The target is an intradiol ring-cleavage dioxygenase domain-containing protein from Pseudomonadota.

Target sequence: MAGLAVTVAAAALPLSARAGSSLPGHASPAVAAERGRGLAKPAACTPGTLAQTEGPYYTPSTPRRANLREPDSRGEPLILRGLVLTPDCRPLSGAVIDLWHCDERGRYDNEGFRYRGHQVADGAGAFRFETIRPGRYAGRTPHFHVKVQGGTTARLTTQLYFPDLPRNNAGDAIYRDELLLHLRREDDTWQARRRLESPLHETAVAAHRAPHHDGEDGR

Starting minibinder: KKTQDEKDYDFFLKLLAAFKAILKEAIKQEKKYGSGGPYPNIKKQAKEKIKILEKNIKELESK

In silico complex, binder last:
């Protein structure tokens, strides 16, 4: 099996269903003996944001822009806001957030950069895009694709979903509830919000840490 | 140069193969280690995803 396809499928299953999900990291009831007070509970941002496949439609070298709509854009206006955080809930200032999605009819621009762009998170880790609600296309519920990369952090690649489309969501094999946007309609514009926790690290081997990921991390 | 429908079809075929491999492995692991671990749930979910994907693939084939 191709490694990519397997990775995608594993990301689509619930964590409890993945092989290895029974590793101690899920069941660490440990009280922090170091502190002697039982502060071993995970931070609010742990575990990090679930990763998902890039899919077949990413185009690199996107323009830096907040407004992805063009004068001829159709579809429902939407403002996407969020925060990029480390797994321990600290702002990840300077992170690059790279967004791409299909148009209102489910079609991607693979020749140019329509509905593709990136932003750089500010000192609070905040980012913002003006865009539209993407349409659906065969077998996929409406969704955004994002990549998030901090300076030395590992890159997160994932997808974000719409909570008001339960039937479409149920018909998409890779949809995950953990990746829902918080969505509101204000006047004639959708307001979508999401926190994205970037993984700290994959260079653990180079940074002295085991390559694991753990579970016991601190979680 | 492939159309979007052809790229979607190829992507779903890869997903279907991946979930079928997961199901095959979960069946093997459950037979070896019993049903008390994670494998019955992995089997159930893989079967559900395979069903969704087969429907989606069939719809693309009929276009």
């Amino acid at each position: 099996m191709a490694g990519l396809a397997v990775t995608v499928a594993a990301a689509a299953l619930p964590l409890s269903a993945r092989a290895g999900s029974s590793l101690p990291g899920h069941a660490s009831p440990a009280v922090a003996a170091e502190r002697g007070r039982g502060l071993a509970k995970p931070a609010a941002c742990t575990p990090g944001t679930l990763a998902q496949t890039e899919g077949p439609y990413y185009t690199p070298s996107t323009p830096r822009r907040a407004n992805l709509r063009e004068p001829d854009s159709r579809g429902e206006p939407l403002i996407l806001r969020g925060l990029v955080l480390t797994p321990d809930c600290r702002p990840l200032s300077g992170a690059v957030i790279d967004l791409w999605h299909c148009d209102e009819r489910g079609r991607y621009d693979n020749e140019g950069f329509r509905y593709r762009g990136h932003q750089v998170a500010d000192g609070a880790g905040a980012f913002r895009f003006e865009t539209i609600r993407p349409g659906r296309y065969a077998g996929r519920t409406p969704h955004f694709h994002v990549k998030v990369q901090g300076g030395t952090t590992a890159r997160l690649t994932t997808q974000l979903y719409f909570p008001d489309l339960p039937r479409n969501n149920a018909g998409d094999a890779i949809y995950r509830d953990e990746l829902l946007l918080h969505l509101r309609r204000e006047d004639d514009t959708w307001q979508a919000r999401r926190r994205l926790e970037s993984p700290l690290h994959e260079t653990a081997v180079a940074a002295h840490r085991a390559p694991h990921h753990d579970g016991e991390d601190g979680r | 140069k492939k159309t979007q429908d052809e790229k979607d079809y190829d992507f779903f075929l890869k997903l279907l193969a991946a979930f079928k491999a997961i199901l095959k492995e979960a069946i093997k692991q459950e037979k070896k280690y019993g049903s008390g671990g994670p494998y019955p749930n992995i089997k159930k979910q893989a079967k559900e995803k395979i069903k969704i994907l087969e429907k989606n693939i069939k719809e693309l084939e009929s276009k």

All structures and outcomes here come from computational prediction, and real binding may differ.

The first mutant, K1N/Q45M, underperformed the starting design in silico. The binder's K1 had formed a salt bridge with target E111, while Q45, in its second helix, had rested against target L13, P14 and A17. Neither replacement kept a steady contact, and the binder shifted, pulling its A18 and F19 off the target. Either mutation could have been responsible, and both were dropped.

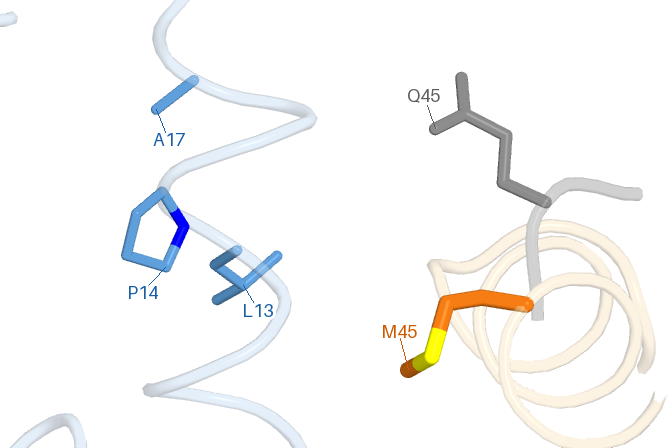
Q45M beside target L13, P14 and A17, with the old side chain in gray, the new one in orange and target residues in blue. Throughout, dashed lines are the polar contacts of just the one model drawn; a bond that most other predictions lack is treated as absent in the text.

With Q4S, predicted affinity fell sharply. Q4, in the binder's first helix, had lain against target Y57 and hydrogen-bonded to it through its own backbone, while its side chain bonded to the backbone of target G106 and Y108. The mutant had no reliable binding mode, probably because serine is too short to reach those backbone groups.

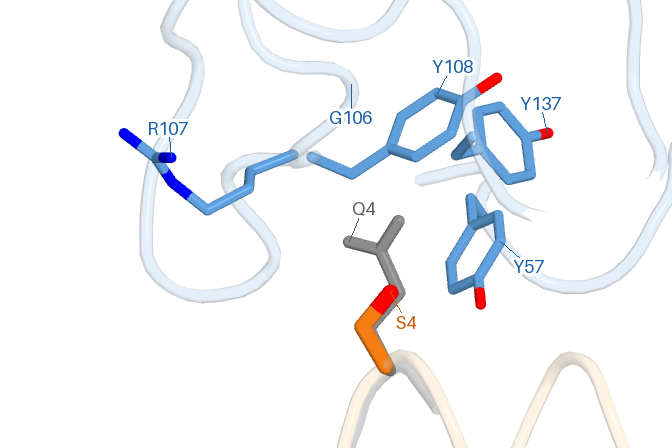
Q4S overlaid on the earlier pose, with target Y57, G106, R107, Y108 and Y137.

L15D was predicted to be strongly deleterious. This first-helix leucine had nestled against target V8 and I174, and with aspartate the binder could not be placed convincingly. Burying a carboxylate among hydrocarbon side chains strips away its water with nothing offered in return, which likely explains the loss.

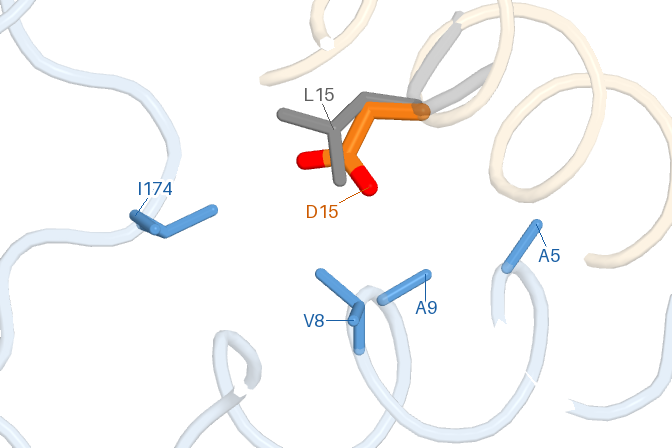
L15D overlaid on the earlier pose, near target A5, V8, A9 and I174.

K49Y brought a large predicted loss, leaving the complex without a well-defined arrangement. The lysine, in the binder's second helix, had leaned on target A173. A rigid aromatic ring may not fit where a slim, flexible chain did.

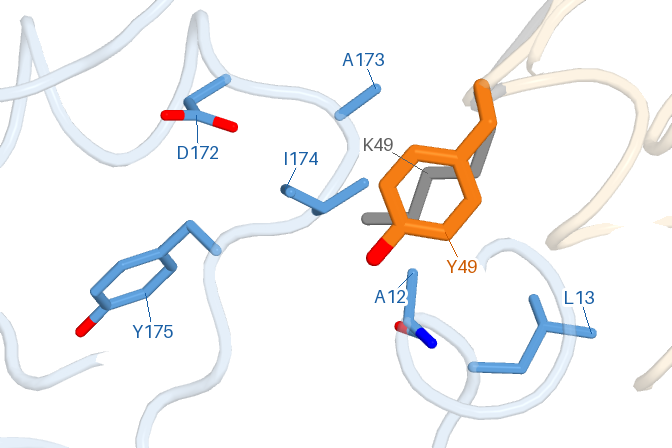
K49Y overlaid on the earlier pose, with target A12, L13 and D172 through Y175.

A18I/I42E was predicted to be neutral. In the first helix, A18 had touched target A5, whereas isoleucine only grazed V8, A9 and L13. In the second, glutamate gave up the contact that I42 had made with target A17. The binder shifted and shed some other packing, so the contacts do not explain the even result. The starting design remained the current lead.

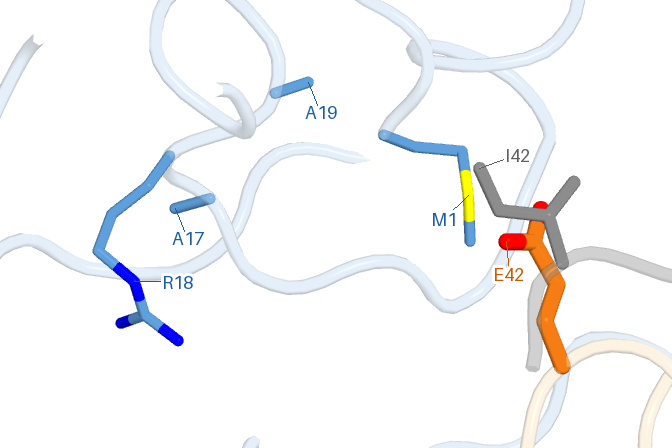
I42E near target M1, A17, R18 and A19.

K1R/K7E underperformed badly in silico, with no dependable pose. Arginine could in principle have preserved K1's salt bridge to target E111, while glutamate reversed the charge of a first-helix lysine that had lain against target Y57. That made K7E the likelier culprit, though the pair alone could not show it.

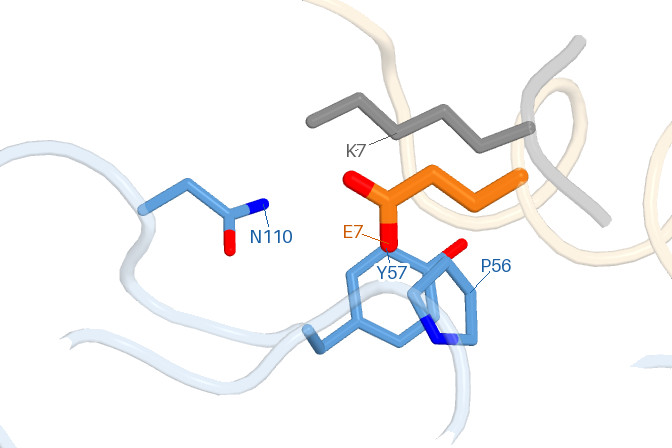
K7E from K1R/K7E, overlaid on the earlier pose beside target P56, Y57 and N110.

K7E by itself also caused a steep fall in predicted affinity. It was therefore enough to unsettle the complex. Lysine can lay a long hydrocarbon stretch against the ring of target Y57, whereas glutamate offers less of that surface and probably brings an unwelcome negative charge close to the ring.

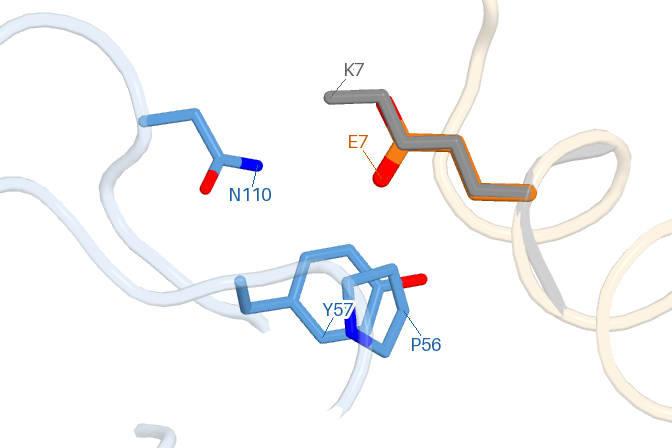
The single mutation K7E overlaid on the earlier pose, with target P56, Y57 and N110.

With D8Q, the modelled interface improved. Like the aspartate before it, this first-helix glutamine hydrogen-bonded to target Y57 and sat against Y137. The partners had not changed, so the gain may have come from a neutral amide being easier to bury between tyrosines than a carboxylate. This mutant became the current lead.

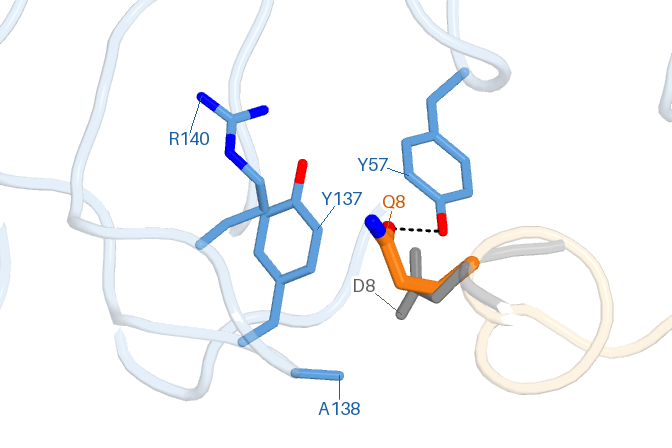
D8Q among target Y57, Y137, A138 and R140.

Adding F12L gave a predicted gain. The binder's phenylalanine had covered target A138, G139 and R140, while leucine merely brushed the first two. However, Q8, one helical turn away, now nestled against target A138 and hydrogen-bonded to its backbone. The smaller side chain may have let the glutamine settle in, and the current lead now carried D8Q/F12L.

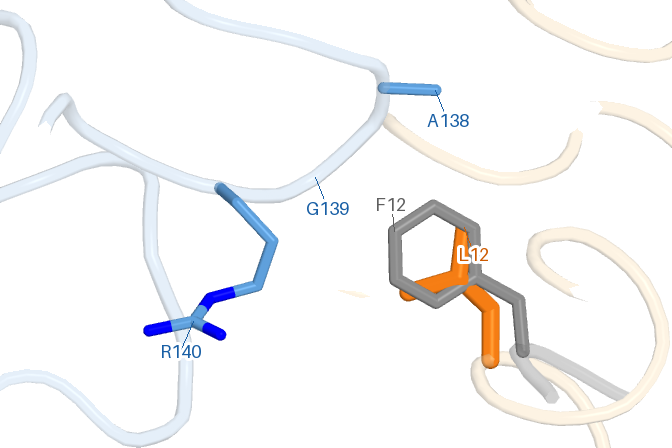
F12L next to target A138, G139 and R140.

F19Y/K49I was predicted to be highly deleterious, and no trustworthy pose emerged. The binder's F19 had sat against target A9 and L13, and its K49 against L13 and A173. Tyrosine may have pushed a hydroxyl into a nonpolar patch, or the branched isoleucine may have lacked lysine's reach and flexibility. Their effects could not be separated.

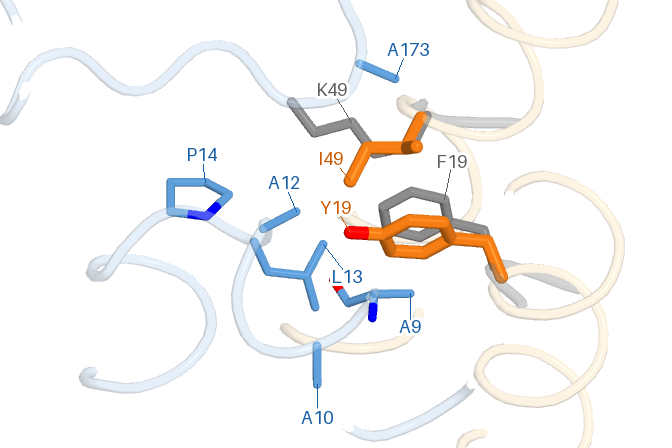
F19Y/K49I overlaid on the earlier pose, with target A9, A10, A12, L13, P14 and A173.

Under Q4R/Q45W, the modelled interface deteriorated severely and the binder's placement became uncertain. Arginine replaced the amide that had bonded to the backbone of target G106 and Y108, and tryptophan added considerable bulk where Q45 had met target P14 and A17. The earlier serine result cast suspicion on position 4, without clearing the tryptophan.

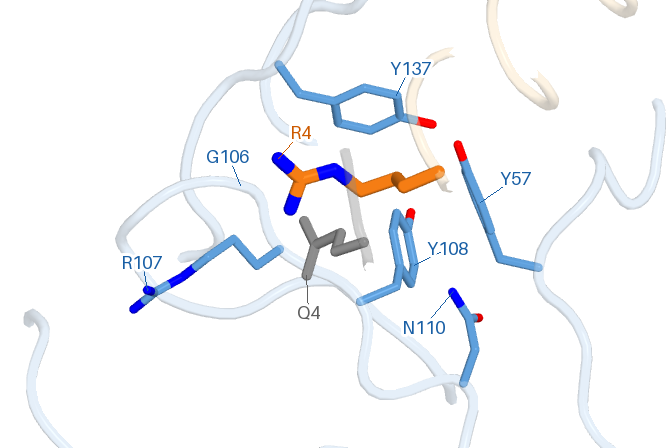
Q4R from Q4R/Q45W, with target Y57, G106, R107, Y108, N110 and Y137.

Q4R/I42E also produced a large predicted loss and no clear binding mode. The binder's I42 had only skimmed target L13 and A17, and glutamate there had been part of a neutral pair before. Disruption of Q4's hydrogen bonds thus seemed the more probable cause.

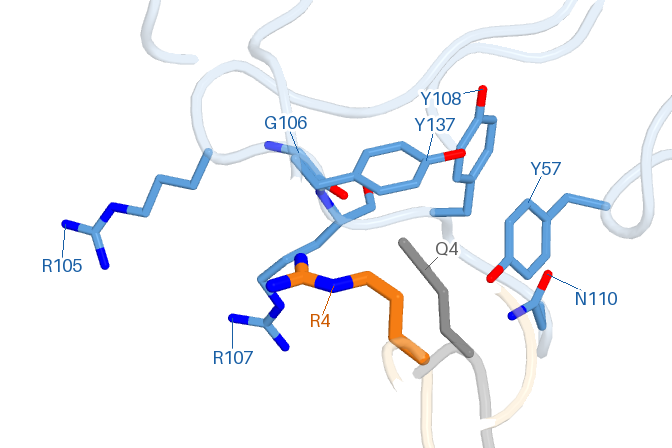
Q4R from Q4R/I42E, with target Y57, R105 through Y108, N110 and Y137.

Predicted affinity fell with N56D. In the current lead, this second-helix asparagine touched target G139 and hydrogen-bonded to the backbone of G171. Aspartate kept the former contact but lost the bond, and the binder's I52 also came away from G171. Asparagine can donate a hydrogen bond to a backbone carbonyl and aspartate cannot, a plausible reason for the drop.

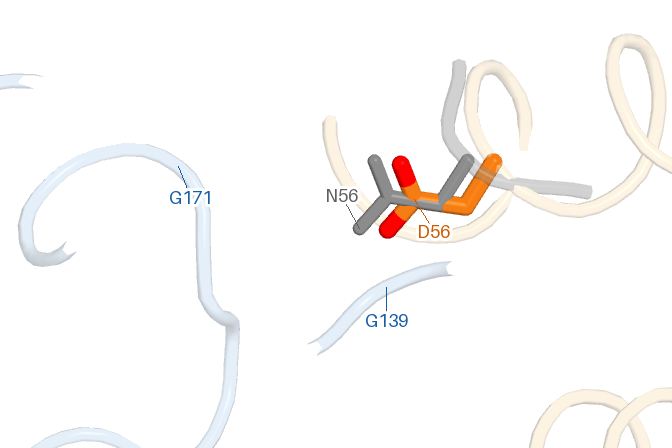
N56D with target G139 and G171.

L15A underperformed the current lead in silico. The binder's leucine had pressed against target I174, but alanine only just reached V8. Binder F11 and F19 picked up new contacts, apparently too little to make up for the missing bulk. Unlike aspartate at this position, alanine still allowed a defined complex, suggesting that a cavity cost less than a buried charge.

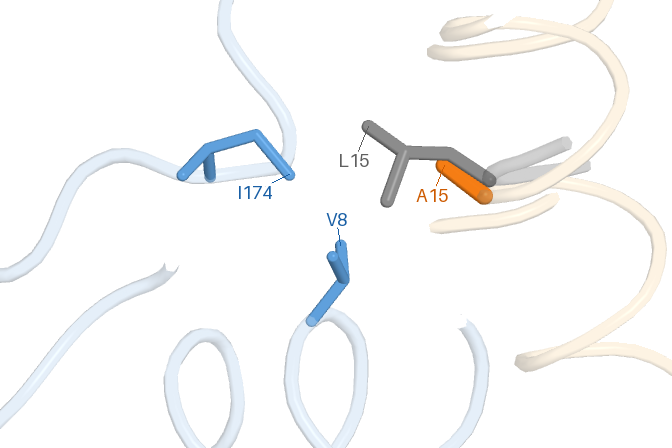
L15A beside target V8 and I174.

Q45N left predicted affinity essentially unchanged. The shorter side chain lost glutamine's contacts with target P14 and A17, and the binder shifted, its F19 and I22 leaving target A9 as F11 met P56. Glutamine's contacts here appeared dispensable, but with no gain the mutation was not kept.

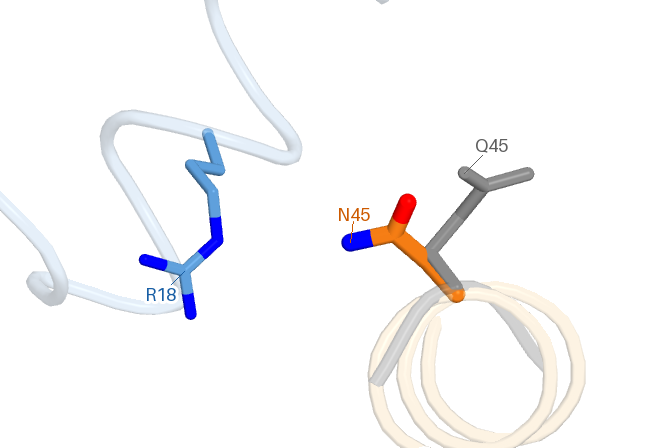
Q45N near target R18, with the earlier binder overlaid on the new pose.

N41K was predicted to be neutral and was likewise set aside. The binder's asparagine had touched target A17, whereas lysine found no lasting partner. Elsewhere, binder K49 gained a hydrogen bond to the backbone of target A173, so small changes may have cancelled out.

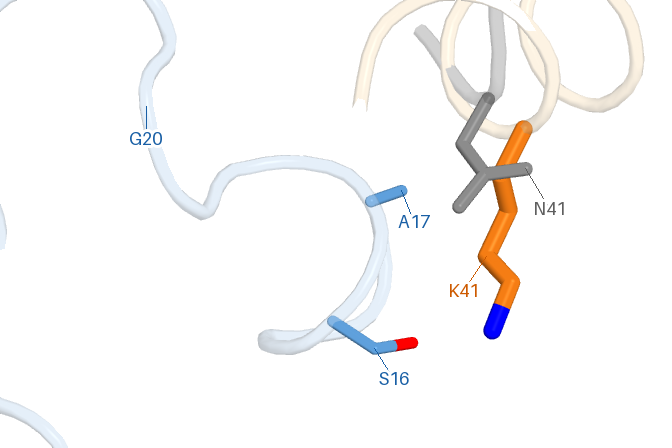
N41K near target S16, A17 and G20.

K7I/K14M outperformed the current lead in silico. In the first helix, isoleucine kept K7's contact with target Y57 and added P56, while methionine reached target A5 from a position that had lacked a steady partner. Binder K49 again bonded to the backbone of target A173. Extra nonpolar packing plausibly drove the gain, though neither mutation was tested alone, and both joined the current lead.

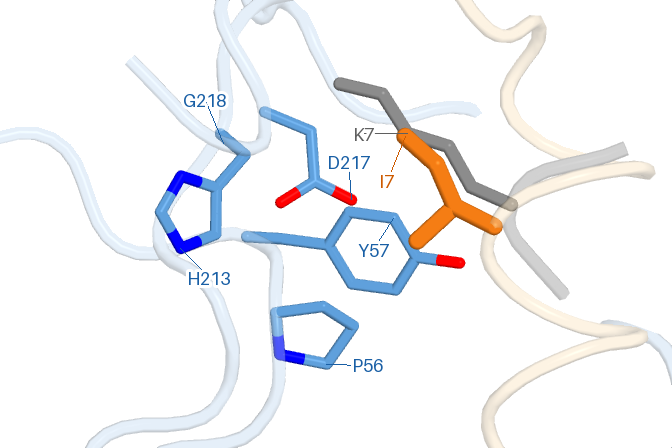
K7I with target P56, Y57, H213, D217 and G218.

Q4R on its own was predicted to be strongly deleterious. Arginine made only glancing contact with target Y57 and R107, and the hydrogen bonds to Y57, G106 and Y108 disappeared. Binder F11 also lost target I174. With both the shorter serine and the longer, charged arginine faring so poorly, the site appeared to need glutamine's particular reach and amide group.

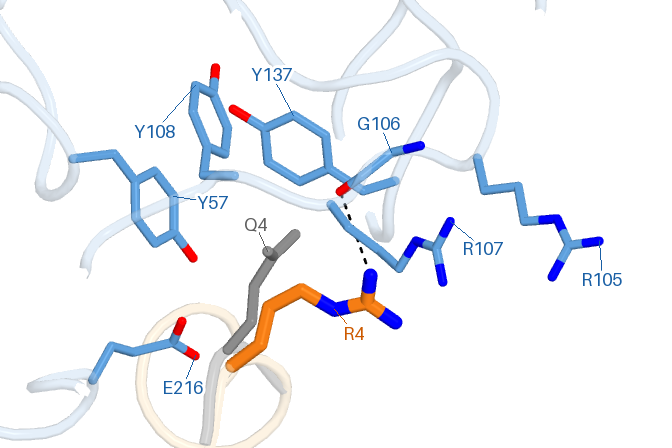
The single mutation Q4R with target Y57, R105 through Y108, Y137 and E216.

The best design overall carried K7I/D8Q/F12L/K14M. It far outperformed the starting design in silico, and its interface was modelled with confidence.

Final sequence: KKTQDEIQYDFLLMLLAAFKAILKEAIKQEKKYGSGGPYPNIKKQAKEKIKILEKNIKELESK

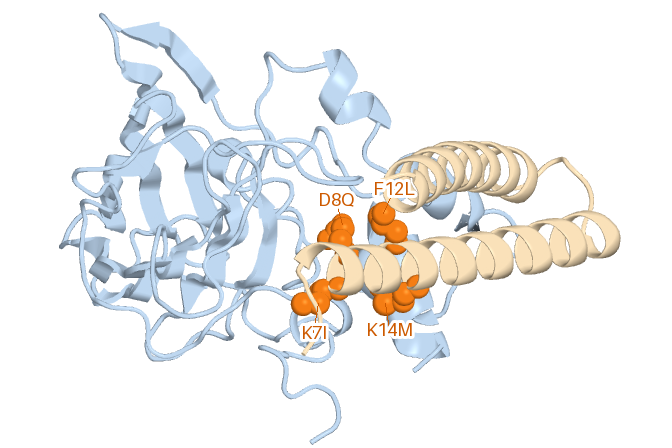
The whole final complex, with the target in pale blue, the binder in pale orange and the mutated side chains as orange spheres.

The predictions favored a binder with well-placed neutral amides. Q4 bonded to the backbone of target G106 and Y108, Q8 to Y57 and the backbone of A138, and N56 to the backbone of G171. Leucine was preferred to phenylalanine at binder position 12, possibly because it left room for Q8.

Around those amides, the models favored nonpolar packing: binder L15 and F11 against target I174, I7 against P56 and Y57, and M14, A18, F19 and I22 along the target's surface from A5 to L13. On the second helix, the flexible K49 joined I52 and L53 around target A173. Binder positions 41, 42 and 45 looked more forgiving, although none yielded a gain.

The changes to avoid, by these predictions, were replacing Q4, shrinking L15, putting an aromatic ring at position 49, and placing an acidic side chain at binder positions 7, 8, 15 or 56.